The target was a DUF3788 family protein from a Saprospiraceae bacterium.

Target sequence: MSEEPVISVFQDKDQMPDAQGLKIQLEDTYAYWNNIHDFVLDHYPKAVELWSFFSKKYGWGYRLKDKRRAIIYLTPYSGYFVVTMLFGPRALASVYASDIDPWIKKTLEEGKQYPEGKVLRIPVKDATWLDSIKKLIAIKLAF

Starting nanobody binder, numbered sequentially rather than by an antibody scheme: QVQLQESGGGLVQAGGSLRLSCAASGNTFSKSVFGWYRQAPGKEREFVAAILTDGLTLYADSVKGRFTISRDNAKNTVYLQMNSLKPEDTAVYYCASVVKGYWGQGTQVTVSS

Backbone model:
Amino acid sequence: MSEEPVISVFQDKDQMPDAQGLKIQLEDTYAYWNNIHDFVLDHYPKAVELWSFFSKKYGWGYRLKDKRRAIIYLTPYSGYFVVTMLFGPRALASVYASDIDPWIKKTLEEGKQYPEGKVLRIPVKDATWLDSIKKLIAIKLAF
Amino acid sequence: QVQLQESGGGLVQAGGSLRLSCAASGNTFSKSVFGWYRQAPGKEREFVAAILTDGLTLYADSVKGRFTISRDNAKNTVYLQMNSLKPEDTAVYYCASVVKGYWGQGTQVTVSS
Repeated sequence: MSEEPVISVFQDKDQMPDAQGLKIQLEDTYAYWNNIHDFVLDHYPKAVELWSFFSKKYGWGYRLKDKRRAIIYLTPYSGYFVVTMLFGPRALASVYASDIDPWIKKTLEEGKQYPEGKVLRIPVKDATWLDSIKKLIAIKLAF
Repeated sequence: QVQLQESGGGLVQAGGSLRLSCAASGNTFSKSVFGWYRQAPGKEREFVAAILTDGLTLYADSVKGRFTISRDNAKNTVYLQMNSLKPEDTAVYYCASVVKGYWGQGTQVTVSS
């Protein structure tokens, strides 16, 4: 099973995404992007928002971060987006010990192990994973 | 700065119930995620339950169905109702807020067989 990296719909280095362009590309899922965005800032108002052009291959990505690490990455596609989160060992232990949706635990278990932890990618095409993403953010902010 | 104070611990027989309270001071309560963690002697601190600002909850599998986390924003208080207690629930229980470094001092729960 190949696991593809996230590749943004915004590929022009000279055109950083703005709210209007994001709304157009995400369509109905723009509301879910804002919901997740607002959730992070309500719980961690010191978070810094940042659009970055990662490369010609990956394009523009969005992240909410603190001084040391990204809390969450959001990668826009046409009609949806992908949430990416890195979980260190203590946050992973809490995720595995919790009653979060089993698909998330299975995805992390089967995922690639990095020295700093595991990466989880969740496509947000509808409201299915919204509550789970909020629970994951809460776990990550504790560490 | 947030100050957190747990209360409600004690000694209880297996099968019994306790309700823990966490009183929060400071102006962050309504905007904070709160959690309960516990630490048994010789073990690492482990996650028990969390409650988000919108009321979403998350539980450790070991306590799901027995413990209920809740919050009262008017009283700036987080609760943990613990039912059907087992000896393995014996631990110091800590309230924590999402703002890192803010932990209560803990309250002892001892469940006798």

All structures and binding changes described here were predicted by a computational model, not observed in experiments.

The first mutant combined L58E and Y59F in the binder's CDR2. Leu58 lay against the target's Ser98, Asp99, Ile100, Lys135 and Ile139, while Tyr59 hydrogen-bonded through its backbone to target Asp99. The modelled interface deteriorated sharply from the start, and no reliable pose emerged. Phenylalanine keeps the same backbone groups, so a charge in a partly hydrophobic patch was the likelier cause.

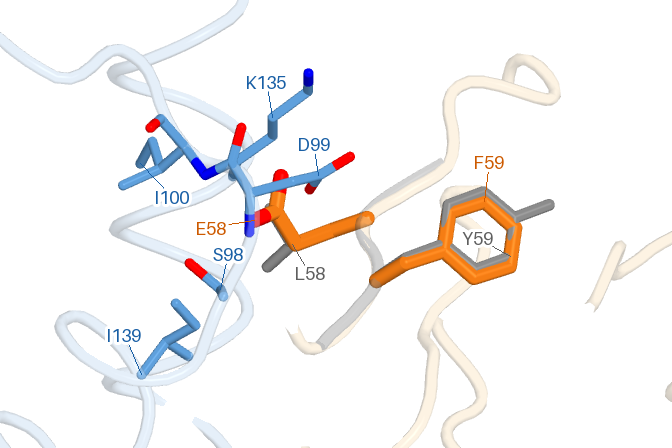
L58E and Y59F laid onto the earlier pose, with old side chains in gray, new ones in orange, and target Ser98, Asp99, Ile100, Lys135 and Ile139 in blue. Only one of the repeated predictions is pictured each time, with dashes for its possible hydrogen bonds; the text follows the consensus of the predictions, so the two can differ.

L58K alone replaced the same leucine, beside target Ile100, Lys135 and Ile139, with lysine. Predicted affinity was far lower, and the binder could not be placed with confidence. Burying a charge against isoleucines is costly, and target Lys135 may have added repulsion.

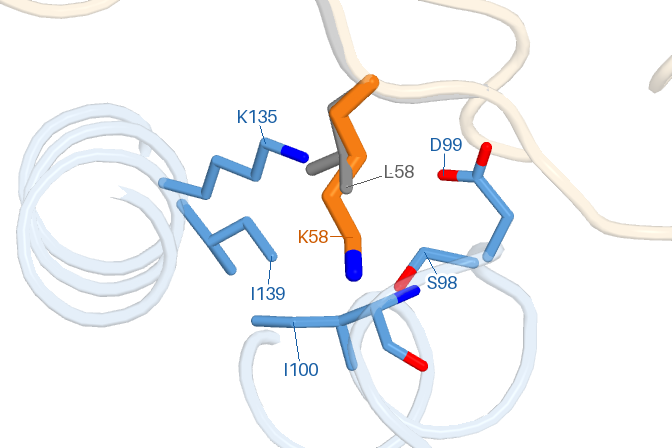
L58K laid onto the earlier pose, near target Ile100, Lys135 and Ile139.

L58T put a small, uncharged threonine in that leucine's place. This brought a predicted loss, milder than the previous two, and the starting design remained the running best. The pose was again uncertain, suggesting that the position needed nonpolar bulk as well as neutrality.

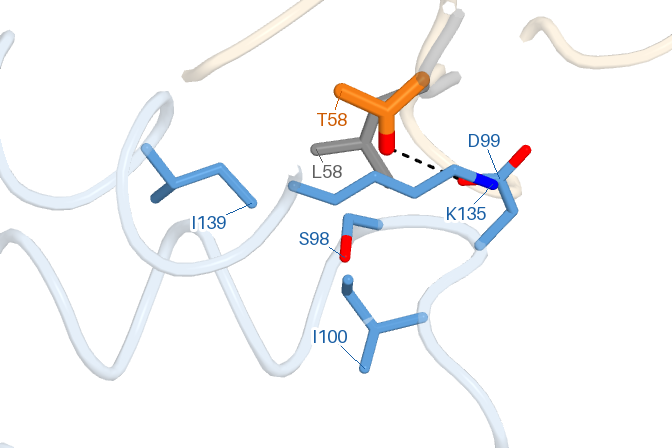
L58T with target Ser98, Asp99, Ile100, Lys135 and Ile139.

S32G in CDR1 came with K100I in CDR3. The binder's Ser32 only grazed target His43, and its Lys100 had no lasting contact. The modelled interface was essentially unchanged, and neither edit was kept. Neither new residue engaged the target, consistent with both lying outside the main binding surface.

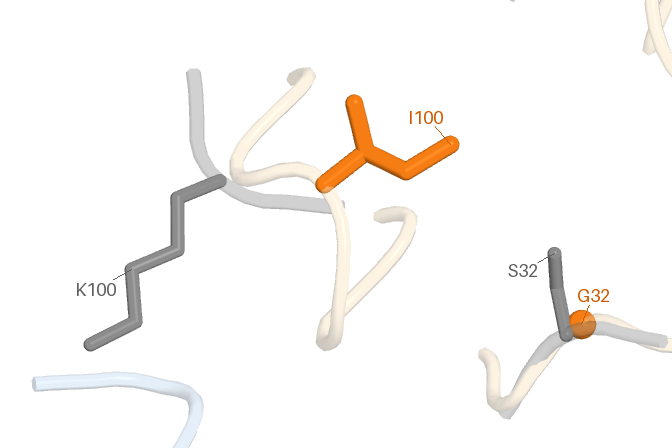
S32G and K100I, with the old binder laid onto the new pose and no target residue close enough to draw.

The next mutant paired V33I in CDR1 with L58I. Binder Val33 rested on target His43, and Leu58 occupied the patch around target Ile100 and Ile139. The result was a large predicted gain, making this the running best. Ile33 kept His43 and also reached target Ala138, whereas Ile58 touched only target Lys135. The binder's framework residue Asp61 gained packing against target Ala97 and Ser98. The extra carbon at 33 may have filled a gap between two target helices while 58 stayed hydrophobic, but neither edit was tested alone.

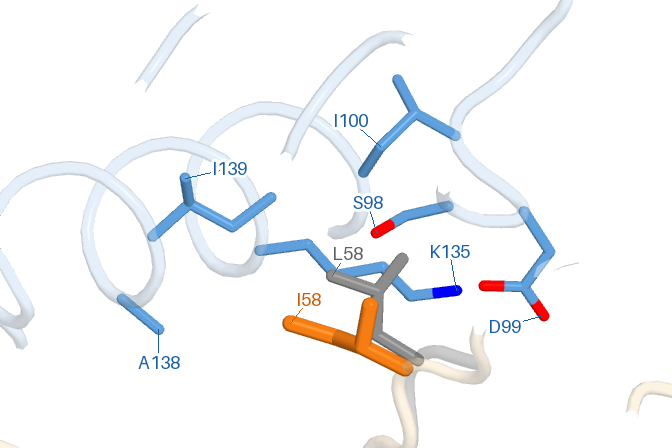
L58I with target residues including Ser98, Ile100, Lys135 and Ile139.

On this new background, I58A trimmed the side chain that leaned on target Lys135. Predicted affinity fell steeply, and the model found no convincing arrangement of the complex. Alanine is nonpolar but was probably too short to cover the hydrocarbon stem of that lysine.

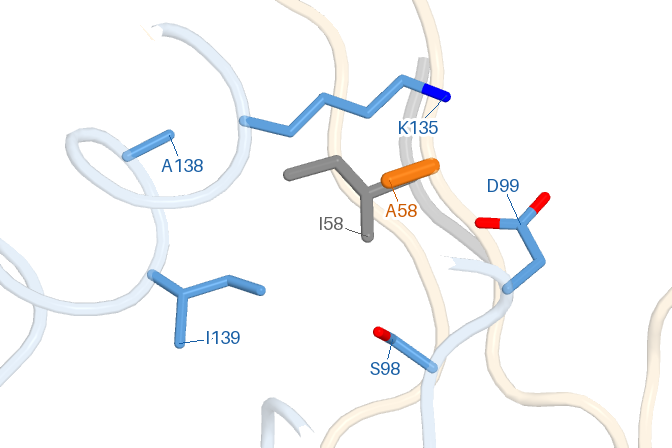
I58A with target Ser98, Asp99, Lys135, Ala138 and Ile139.

L52P in CDR2 was tried with V99F in CDR3. Leu52 nestled against target Phe39, Lys134 and Ala138, and Val99 against target Tyr44 and Leu141. A large predicted loss followed, with no dependable pose. Proline could have distorted CDR2, or phenylalanine could have crowded the valine's site; the pairing left the cause open.

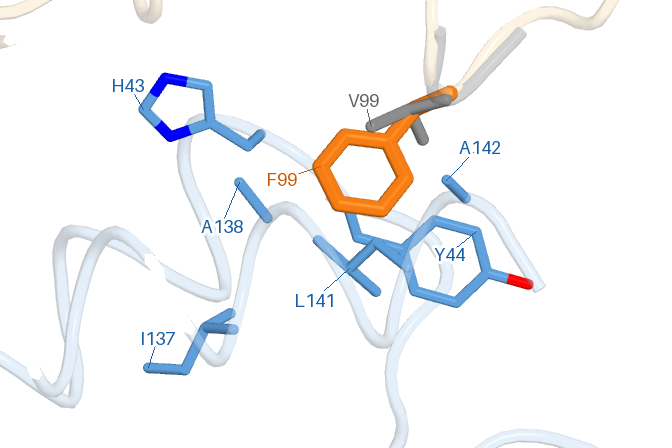
V99F laid onto the earlier pose, near target His43, Tyr44, Leu141 and Ala142.

L52F alone substituted an aromatic ring for the leucine that met target Phe39, Lys134 and Ala138. The modelled interface deteriorated severely, and the binder's placement became uncertain. Hydrophobicity was apparently not enough here, as a broad, rigid ring may not fit where leucine did.

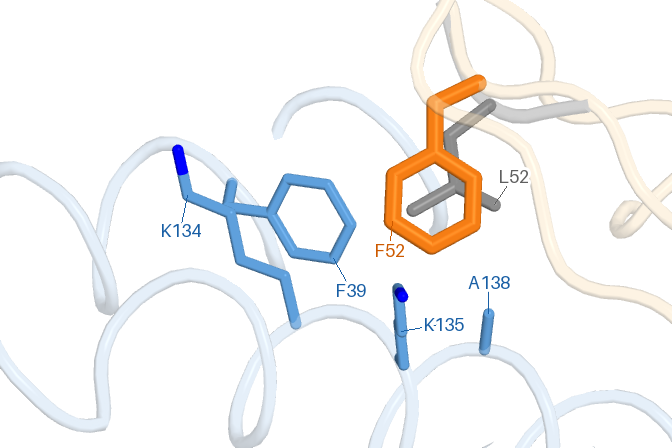
L52F with target Phe39, Lys134, Lys135 and Ala138.

T28N in CDR1 and K100E in CDR3 changed two binder residues that made no steady contact with the target. Predicted affinity was higher, and both edits entered the running best. Asn28 and Glu100 also stayed clear of the target, so contacts did not explain the gain. A more negative binder might suit this lysine-bearing site, but that is conjecture, and the edits were not separated.

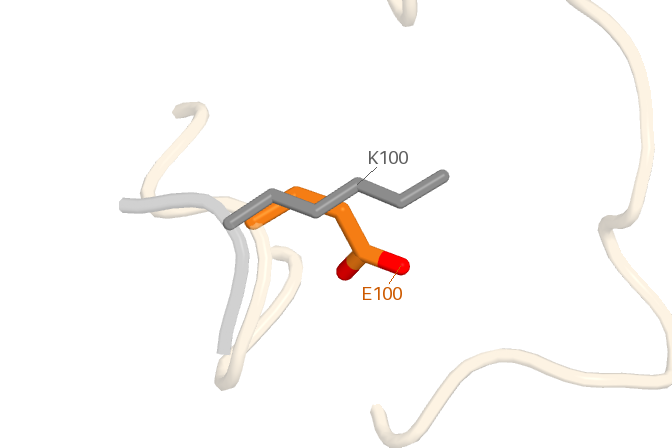
K100E, with no target residue near enough to draw.

S32I altered a CDR1 serine that by now had no persistent contact with the target. The modelled interface improved, and the edit was carried forward. Ile32 formed no stable contact either. An indirect effect, perhaps on the loop's shape next to binder Ile33, was possible, although the earlier mutant with glycine here had changed little.

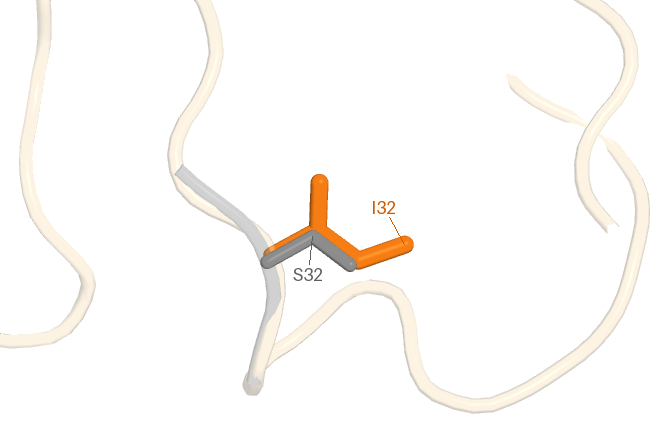
S32I, with no target residue within drawing distance.

Y59N replaced the CDR2 tyrosine that lay against target Asp99 and held it through backbone hydrogen bonds. Predicted affinity stayed about level, so the running best kept tyrosine. Asn59 preserved those interactions and added a hydrogen bond to Asp99, but the binder's framework Lys64 lost its salt bridge to the same aspartate. The two changes may have cancelled, and backbone bonding probably made the position tolerant.

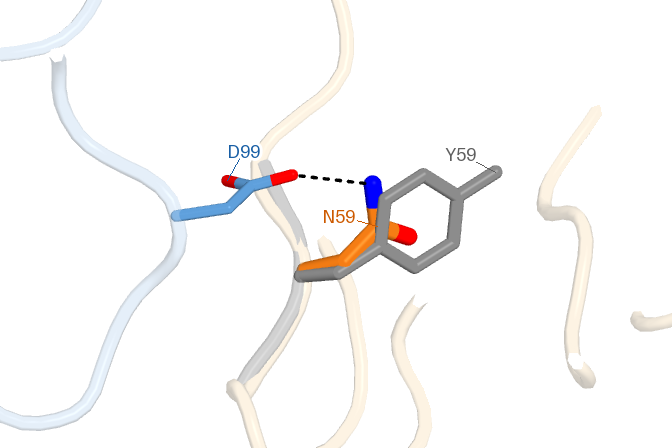
Y59N beside target Asp99.

I33R in CDR1 was combined with D54Y in CDR2. Ile33 touched target His43 and Ala138, and Asp54 formed a salt bridge with target Lys134. The predicted loss was large, and no trustworthy pose was obtained. Arginine brought a long, charged side chain to a packing site, while tyrosine removed the lysine's charge partner. Either could have been responsible.

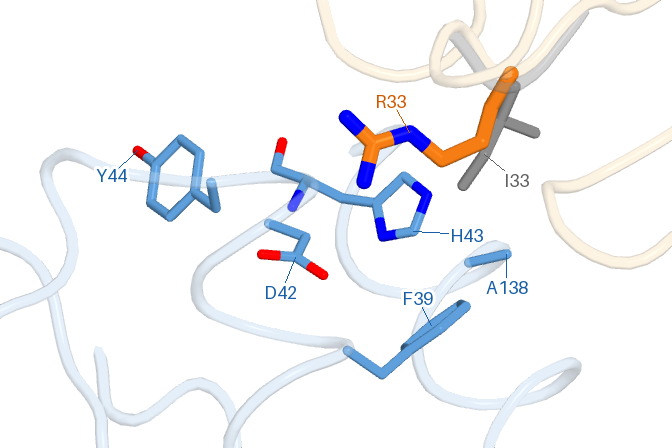
I33R laid onto the earlier pose, near target Phe39, Asp42, His43, Tyr44 and Ala138.

N28T and I58L restored two of the binder's starting residues. Asn28 had no regular partner, and Ile58 contacted target Lys135. Predicted affinity was lower than for the running best. Leu58 spread across target Ser98, Ile100, Lys135 and Ile139, but binder Leu56 lost its packing against Lys135. Touching more residues thus did not guarantee a better design. Isoleucine may have let its neighbours sit better, though the edit at 28 could also have mattered.

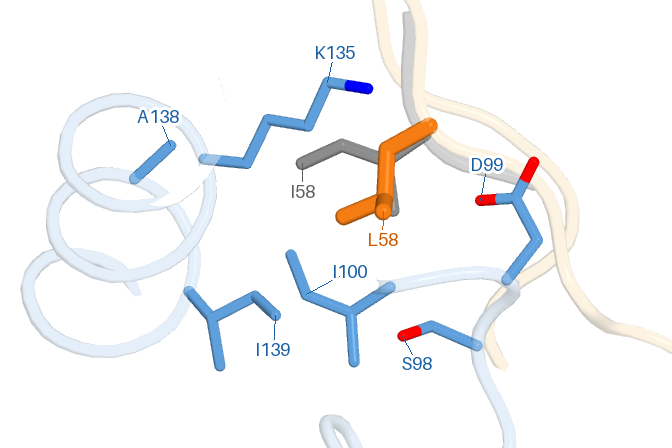
I58L with target residues including Ser98, Ile100, Lys135 and Ile139.

K31W exchanged a CDR1 lysine that just brushed target His43 for tryptophan. The modelled interface deteriorated greatly. Trp31 likewise only skimmed His43; elsewhere, binder Val99 gained contact with target Tyr44, and binder Leu52 lost contact with target Lys135. The bulky ring may have shifted the loops, but these small differences did not account for so large an effect.

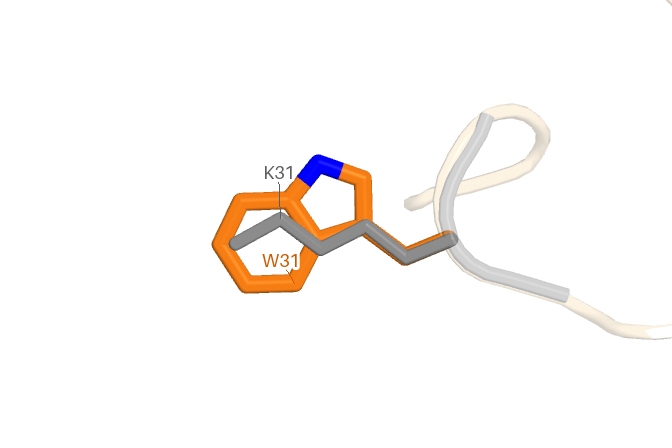
K31W, with no target residue close enough to show.

L56N changed the CDR2 leucine that lay across target Asp131, Lys134 and Lys135. It produced a predicted loss and was not kept. Asn56 hydrogen-bonded to Asp131 and still touched Lys135, but no longer packed against Lys134, which also lost its salt bridge with binder Asp54. Leucine probably helped hold that lysine in place, a role the new hydrogen bond did not replace.

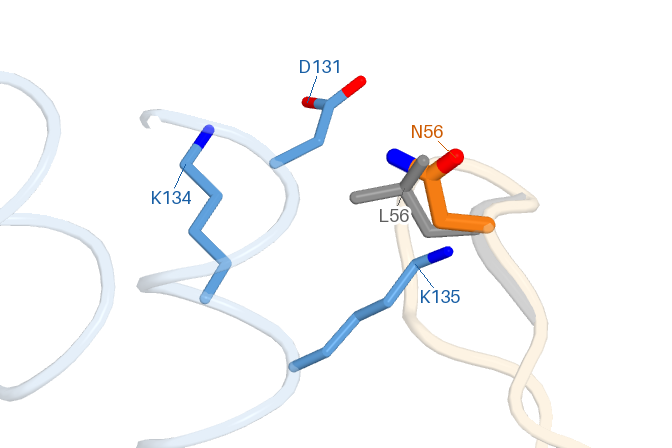
L56N with target Asp131, Lys134 and Lys135.

The best design overall carried T28N, S32I, V33I, L58I and K100E. Its interface was modelled with confidence, and its predicted affinity was far higher than that of the start.

Final sequence: QVQLQESGGGLVQAGGSLRLSCAASGNNFSKIIFGWYRQAPGKEREFVAAILTDGLTIYADSVKGRFTISRDNAKNTVYLQMNSLKPEDTAVYYCASVVEGYWGQGTQVTVSS

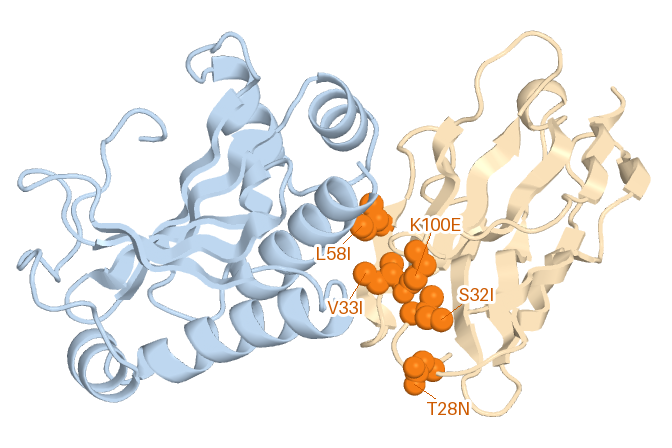
The whole final complex, with the target in pale blue, the binder in pale orange and side chains that differ from the start as orange spheres.

Against this target, the predictions favored an interface carried by CDR2 and binder position 33, with medium-sized aliphatic side chains against the target's helices. Ile33 met target His43 and Ala138; Leu52 met target Phe39, Lys134, Lys135 and Ala138; Leu56 covered both lysines; and Ile58 rested on Lys135. In CDR3, Val98 and Val99 added packing against target Ala142 and Leu141, respectively.

Polar contacts surrounded this core. Binder Thr53 hydrogen-bonded to target His43, and the backbones of binder Thr57, Tyr59 and Asp61 bonded to target Lys135, Asp99 and Ala97. Salt bridges joined binder Asp54, Asp61 and Lys64 to target Lys134, Lys105 and Asp99, in that order. Away from direct contact, the predictions preferred Ile32 and the pairing of Asn28 with Glu100 on the binder.

They disfavored charged or small residues at binder position 58, phenylalanine at 52, asparagine at 56 and tryptophan at 31, as well as the pairs L52P with V99F and I33R with D54Y. An added hydrogen bond brought no predicted benefit when an existing salt bridge was lost along with it.